# Nanobody design review: a phosphopantetheine-binding protein

The target is a phosphopantetheine-binding protein from *Xanthomonas sacchari*.

Target sequence: PANAVEQALLEIWTALLKREDLAVSDNFFQKGGHSLLATRLASQIRRRFEVDFTLKSLFELPSIEEQACMIAITKEPGKQLATEQENTMEEFDV

Starting nanobody, numbered sequentially along the chain: QVQLVESGGGLVQAEGSLRLSCLVSGDSFDRNTLGWYRQAPGKQREFVARIILDVKITYADSVRGRFTISKDNSKKTLYLQMGSLQPEDTAVYYCRLSTSNNYWGQGTQVTVSS

A model of the two together, with the target as the first chain:
Amino acid sequence: PANAVEQALLEIWTALLKREDLAVSDNFFQKGGHSLLATRLASQIRRRFEVDFTLKSLFELPSIEEQACMIAITKEPGKQLATEQENTMEEFDV
Amino acid sequence: QVQLVESGGGLVQAEGSLRLSCLVSGDSFDRNTLGWYRQAPGKQREFVARIILDVKITYADSVRGRFTISKDNSKKTLYLQMGSLQPEDTAVYYCRLSTSNNYWGQGTQVTVSS
């Protein structure tokens, strides 16, 4: 996990999926997730991060990495739109 | 219903440039993960670049600094600007929209001659 949101999501996923072998790039639905667990995940995200995170968003963004990006945008939408588009173009994984 | 159509491939000399386009039909373009993958003859499909929600961009090490992924939400088009092309970049390039399911385009051929 690259940040606190990703770490918190990893903890939530681990508890829901009962797995310790999860990476932030894993697809929830390919790691044992199904519609009931997806509903629980969305609910826990809404409660933990105090954001409006829908089930639709979870189907569109099935990984922790993607969900963390969505949560960040939802909390600071104006800053994210203007700054992140230009500043995130050079993200490098090594 | 999601459809992805790549274009912009072709033959180019080494050190040349190409810009690939991927037109995405459907409602989810700007709130999804979009990416480029490639498959060279006799090799497995490999990751090239990915953009998440206009927020996070990731590149494969082999293309970092030479390729630029971008998108235009108004045109629902994903781009890959490829520069400093080498023969090793020769491959069929695929556009991917990643949701709970994976959606792929048909691919566009890029051939880099020495």
């Amino acid at each position: 996990p690259a940040n606190a949101v990703e770490q918190a999501l990893l903890e939530i996923w681990t508890a829901l999926l009962k797995r310790e072998d999860l990476a932030v790039s894993d697809n929830f639905f390919q790691k044992g997730g199904h519609s009931l667990l997806a509903t629980r995940l969305a609910s826990q995200i809404r409660r933990r991060f105090e954001v409006d995170f829908t089930l639709k968003s979870l189907f569109e963004l099935p990984s922790i990495e993607e969900q963390a990006c969505m949560i960040a945008i939802t909390k600071e939408p104006g800053k994210q739109l203007a700054t992140e588009q230009e500043n995130t173009m050079e993200e490098f994984d090594v | 219903q999601v459809q992805l159509v790549e274009s912009g491939g072709g033959l180019v000399q080494a050190e040349g440039s190409l810009r690939l386009s991927c037109l995405v039909s459907g409602d989810s373009f700007d709130r999804n993960t979009l990416g480029w993958y490639r498959q060279a003859p006799g090799k497995q499909r490999e990751f090239v670049a990915r953009i998440i929600l206009d927020v996070k961009i990731t590149y494969a090490d082999s293309v970092r600094g030479r390729f630029t992924i971008s998108k235009d939400n108004s045109k629902k088009t994903l781009y890959l600007q490829m520069g400093s092309l080498q023969p090793e970049d020769t491959a069929v390039y695929y556009c991917r929209l990643s949701t709970s399911n994976n959606y792929w385009g048909q691919g566009t051929q890029v051939t880099v001659s020495s």

Every structure and binding effect described here is computed, not measured.

## CDR3 and the target surface around Glu60

The first candidate is p.Thr99Ser/p.Ser100Ala in CDR3, and the modelled interface improves. The pose shifts, but residue 99 still rests against target Glu60, and residue 100 still lies against target Phe29 and Phe59, hydrogen-bonding backbone to backbone with the latter. Alanine may suit this aromatic patch better than serine, although neither edit is tested alone. Both enter the working design.

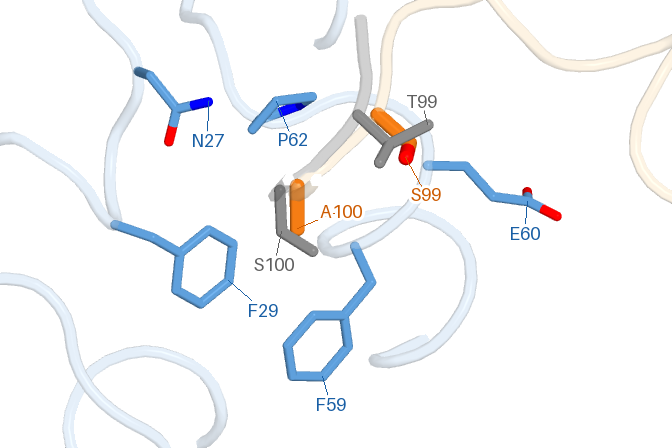
The edits p.Thr99Ser/p.Ser100Ala appear near target Phe29, Phe59 and Glu60, with old side chains gray, new ones orange and target residues blue. Each close-up shows one of several predicted models, with close polar atoms joined by dashes; the text counts only contacts that most of the models share.

Next door, p.Ser98Tyr is expected to hurt. Ser98 only grazes target Glu60 and Glu66, and with tyrosine the nanobody cannot be placed reliably. There may be too little room for the ring.

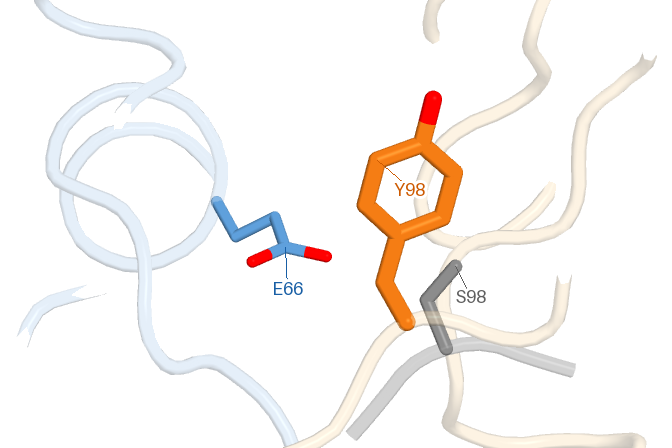
The edit p.Ser98Tyr is shown with target Glu66.

## CDR2 and the target helix around Cys69

With p.Ile52Thr, the modelled interface deteriorates sharply. Ile52 lies across target Glu65, Glu66 and Cys69, whereas the threonine variant has no dependable pose. A smaller, polar side chain probably covers this stretch of helix poorly.

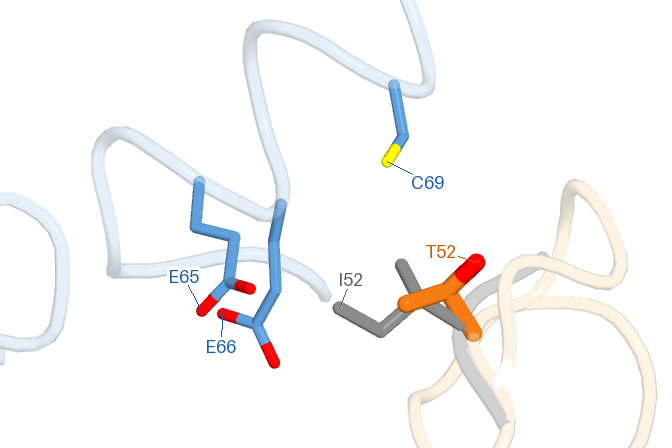
Laid onto the earlier pose, p.Ile52Thr appears beside target Glu65, Glu66 and Cys69.

The pair p.Ile52Val/p.Ser99Glu comes out far behind in the prediction, with no convincing placement. Valine may weaken the helix packing, and glutamate in CDR3 may repel target Glu60, but their effects cannot be separated.

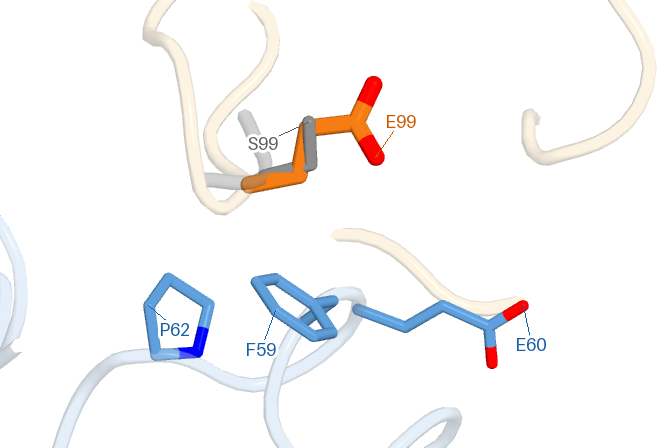
The p.Ser99Glu edit is drawn with target Phe59, Glu60 and Pro62.

The candidate p.Asp54Pro is expected to hurt badly. Asp54 merely brushes target Gln80 and Leu81, so lost contacts hardly explain why the pose becomes uncertain. Proline may distort the CDR2 turn.

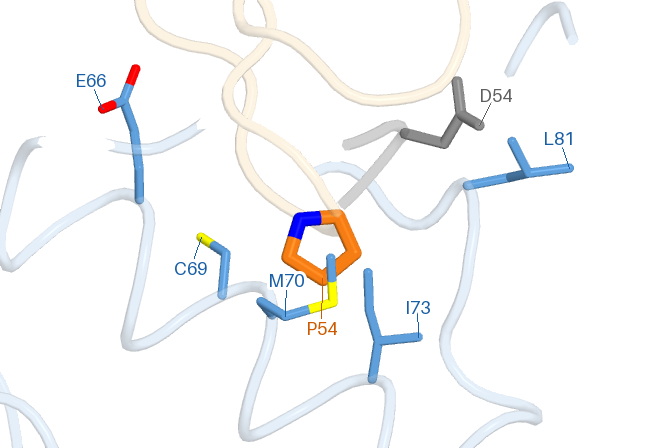
Overlaid on the earlier pose, p.Asp54Pro is shown with target Cys69, Ile73 and Leu81.

## The loops around target Glu60, Glu65 and Glu66

In CDR1, p.Asn32Arg greatly improves the modelled interface. Asparagine simply rests against target Glu60, while arginine keeps that packing and adds a salt bridge, the likely source of the gain. As the pose shifts, binder Thr33 packs against target Glu66 and binder Ser98 hydrogen-bonds to it. Binder Ser99 loses its contact with target Glu60, and binder Asp27 moves close to that like charge. Arg32 joins the working design.

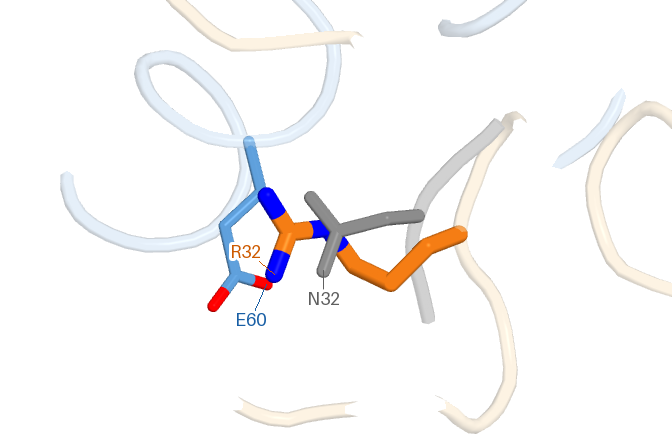
The edit p.Asn32Arg is shown beside target Glu60.

The CDR2 edit p.Thr58Arg comes out about level in the prediction and is not kept. Neither side chain makes steady contact with the target, so the added charge apparently finds no partner. The shifted pose loses the salt bridge from binder Lys56 to target Glu65 without evident cost.

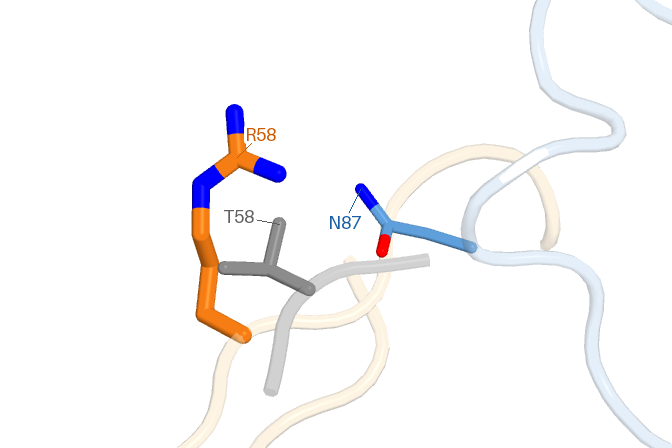
The edit p.Thr58Arg appears with target Asn87.

With p.Ser98Met in CDR3, the modelled interface deteriorates. Methionine trades serine's hydrogen bond to target Glu66 for packing against target Pro62 and Glu66. The pose moves, and binder Ala100 loses a backbone hydrogen bond to target Asn27. Together with the tyrosine result, this suggests a site suited to a small polar residue.

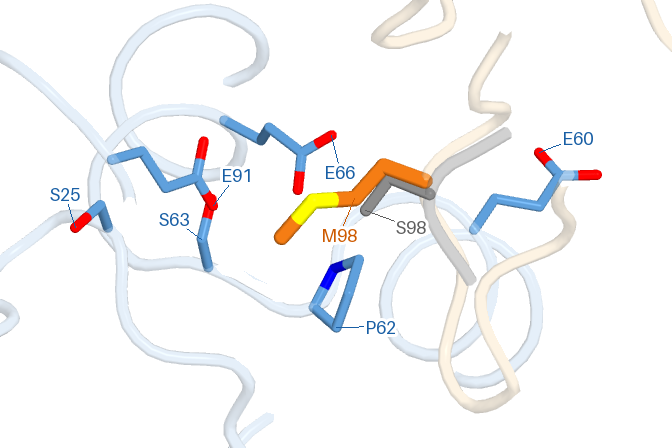
The edit p.Ser98Met is drawn with target Glu60, Pro62, Ser63 and Glu66.

The CDR2 pair p.Arg50Val/p.Lys56Phe is expected to hurt severely. Both original residues form salt bridges with target Glu65, and their hydrophobic replacements leave no reliable pose. Lost charge pairing is a plausible cause, though each edit's share is unknown.

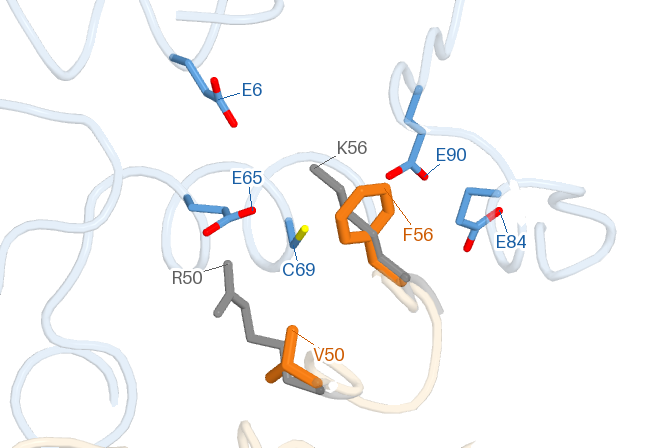
Placed on the earlier pose, p.Arg50Val/p.Lys56Phe appears with target Glu6, Glu65, Cys69 and Glu84.

## The target's Ile73 patch and the adjoining loop and strand

The CDR2 candidate p.Leu53Val comes out ahead in the prediction. Leucine contacts target Leu61, Cys69, Met70 and Ile73; in a shifted pose, valine contacts target Glu66, Cys69 and Met70. The shorter branched side chain may let the loop settle more comfortably against the helix. Val53 is carried forward.

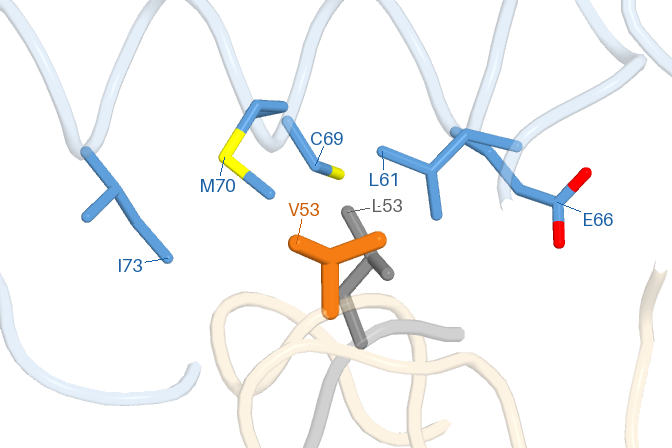
The edit p.Leu53Val is shown among target Leu61, Glu66, Cys69, Met70 and Ile73.

Under p.Arg32Leu/p.Val55Ile, the modelled interface deteriorates greatly. Leu32 still touches target Glu60 but cannot form the salt bridge. Ile55 keeps valine's contacts with target Cys69 and Ile73 and extends to Gln80 and Leu81. In the altered pose, binder Ser28 switches its hydrogen bond from target Glu60 to target Lys56, and binder Val53 loses target Glu66 and Cys69. The missing salt bridge fits the earlier result at position 32, but Ile55 may also contribute.

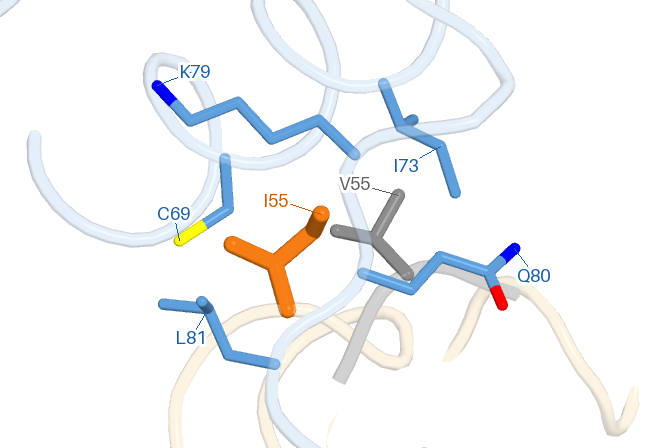
The p.Val55Ile edit appears with target Cys69, Ile73, Gln80 and Leu81.

The CDR2 combination p.Asp54Leu/p.Ile57Ser falls far behind in the prediction. Residue 54 goes from skimming target Leu81 to packing against target Gln80 as the pose shifts. Residue 57, previously in faint contact with target Ala82, Thr83 and Glu84, now grazes only Thr83. These modest differences do not explain so large a loss.

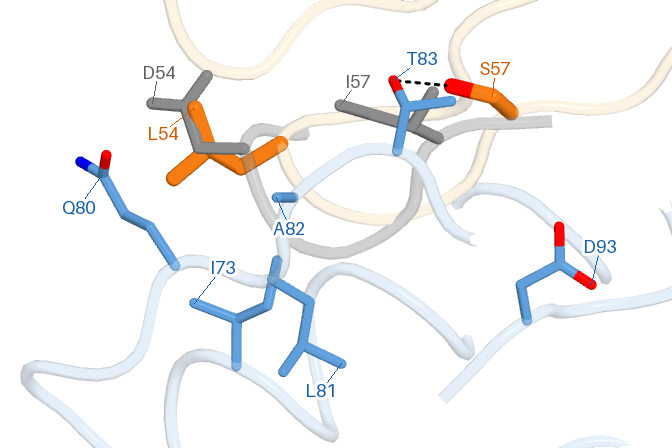
The edits p.Asp54Leu/p.Ile57Ser are drawn with target Gln80, Leu81, Ala82 and Thr83.

The edit p.Val55Gln is expected to hurt. Glutamine preserves the packing against target Cys69 and Ile73 and adds a hydrogen bond to the backbone of target Lys79. However, binder Arg50 loses its salt bridge to target Glu65, binder Ile52 its packing with target Cys69, and binder Ser98 its hydrogen bond to target Glu66. The peripheral gain seems not to offset these central losses.

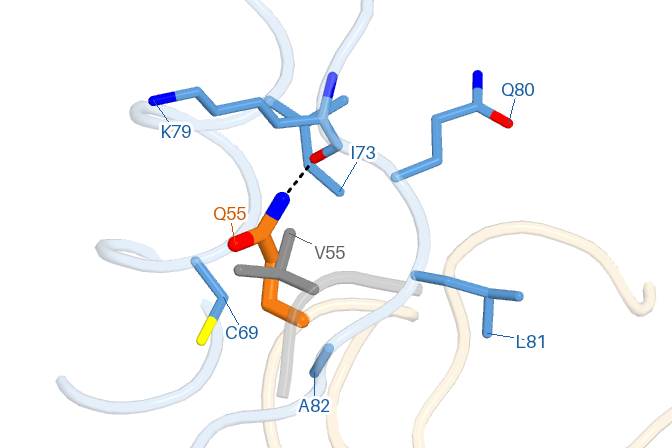
The edit p.Val55Gln is shown with target Cys69, Ile73 and Lys79.

With p.Ile57Leu, the modelled interface is essentially unchanged, and isoleucine stays. Light contact along the target's Ala82 to Glu84 strand narrows to Glu84 alone, suggesting that these particular contacts matter little.

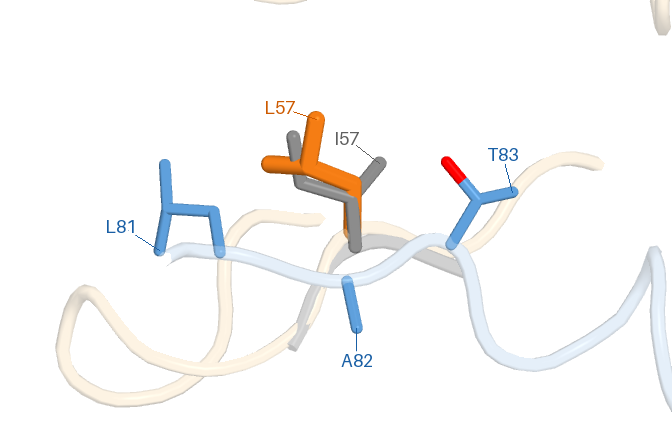
The edit p.Ile57Leu appears near target Leu81, Ala82 and Thr83.

## The flanks of CDR2 and the neighboring loops

The candidate p.Arg50Tyr comes out far behind in the prediction. Tyrosine cannot reproduce arginine's salt bridge to target Glu65, and no trustworthy pose emerges. Binder Lys56 is still present, which points to a need for Arg50 itself, probably for its charge and reach.

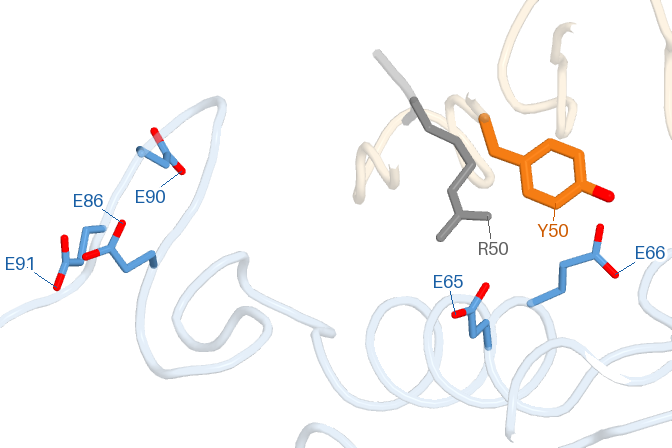
The edit p.Arg50Tyr is drawn with target residues including Glu65 and Glu66.

Introducing p.Ile57Pro makes the modelled interface deteriorate steeply. Isoleucine has only glancing contact with the target strand, yet proline leaves the placement unresolved. Since leucine is tolerated, proline's constrained backbone and missing amide hydrogen may disturb the structure of CDR2.

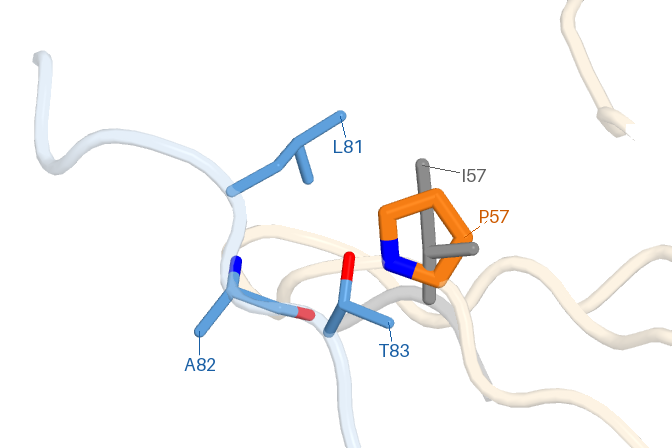
Superimposed on the earlier pose, p.Ile57Pro appears with target Leu81, Ala82 and Thr83.

The pair p.Thr33Glu/p.Ala100Val, in CDR1 and CDR3, is expected to make little difference and is not adopted. Glu33 keeps threonine's packing against target Glu66 but loses the hydrogen bond and brings negative charge near target Glu65 and Glu66. Val100 retains alanine's contacts with target Asn27, Phe29 and Phe59. Both edits may be tolerated, or their effects may cancel.

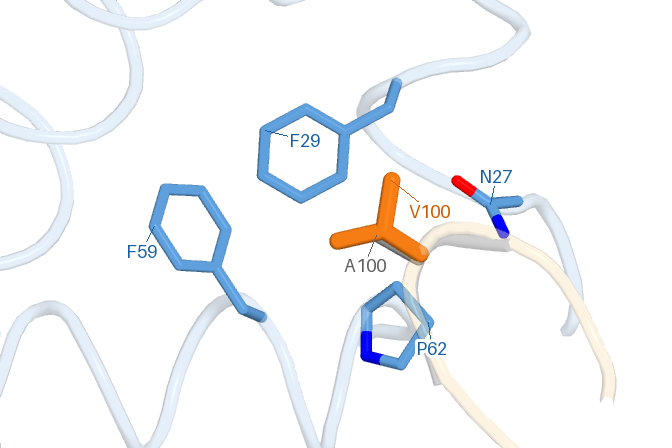
The p.Ala100Val edit is shown with target Asn27, Phe29, Phe59 and Pro62.

## The whole interface

The best design overall carries p.Asn32Arg/p.Leu53Val/p.Thr99Ser/p.Ser100Ala. It comes out far ahead of the starting nanobody in the prediction, with moderate confidence in its modelled interface.

Its sequence is: QVQLVESGGGLVQAEGSLRLSCLVSGDSFDRRTLGWYRQAPGKQREFVARIIVDVKITYADSVRGRFTISKDNSKKTLYLQMGSLQPEDTAVYYCRLSSANNYWGQGTQVTVSS

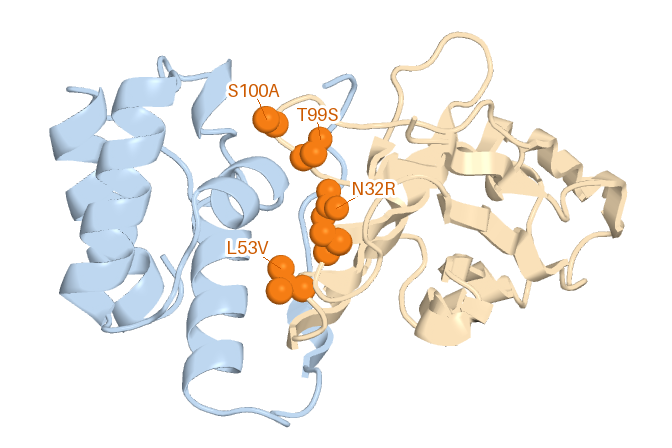
The whole complex shows the target in pale blue and the binder in pale orange, with side chains that differ from the start as orange spheres.

The predictions favor positive charges that meet specific target glutamates: binder Arg32 at target Glu60 and binder Arg50 at target Glu65. The salt bridge from binder Lys56 looks more dispensable, and arginine at binder position 58 adds no evident benefit.

Along the target helix from Glu65 to Ile73, they favor branched hydrophobic side chains of particular sizes: binder Ile52, Val53 and Val55. At target Glu66, they prefer the small, hydrogen-bonding binder Ser98. Binder Thr33 also bonds there, though it is not shown to be essential. At binder position 100, alanine fits against target Phe29 and Phe59 while the backbone supplies hydrogen bonds, and valine may serve too.

The predictions argue against removing the arginines at binder positions 32 and 50, shrinking Ile52, placing bulk at 98, or putting proline at 54 or 57. They also disfavor reaching toward the target's Lys79 to Leu81 loop at the expense of contacts on the helix.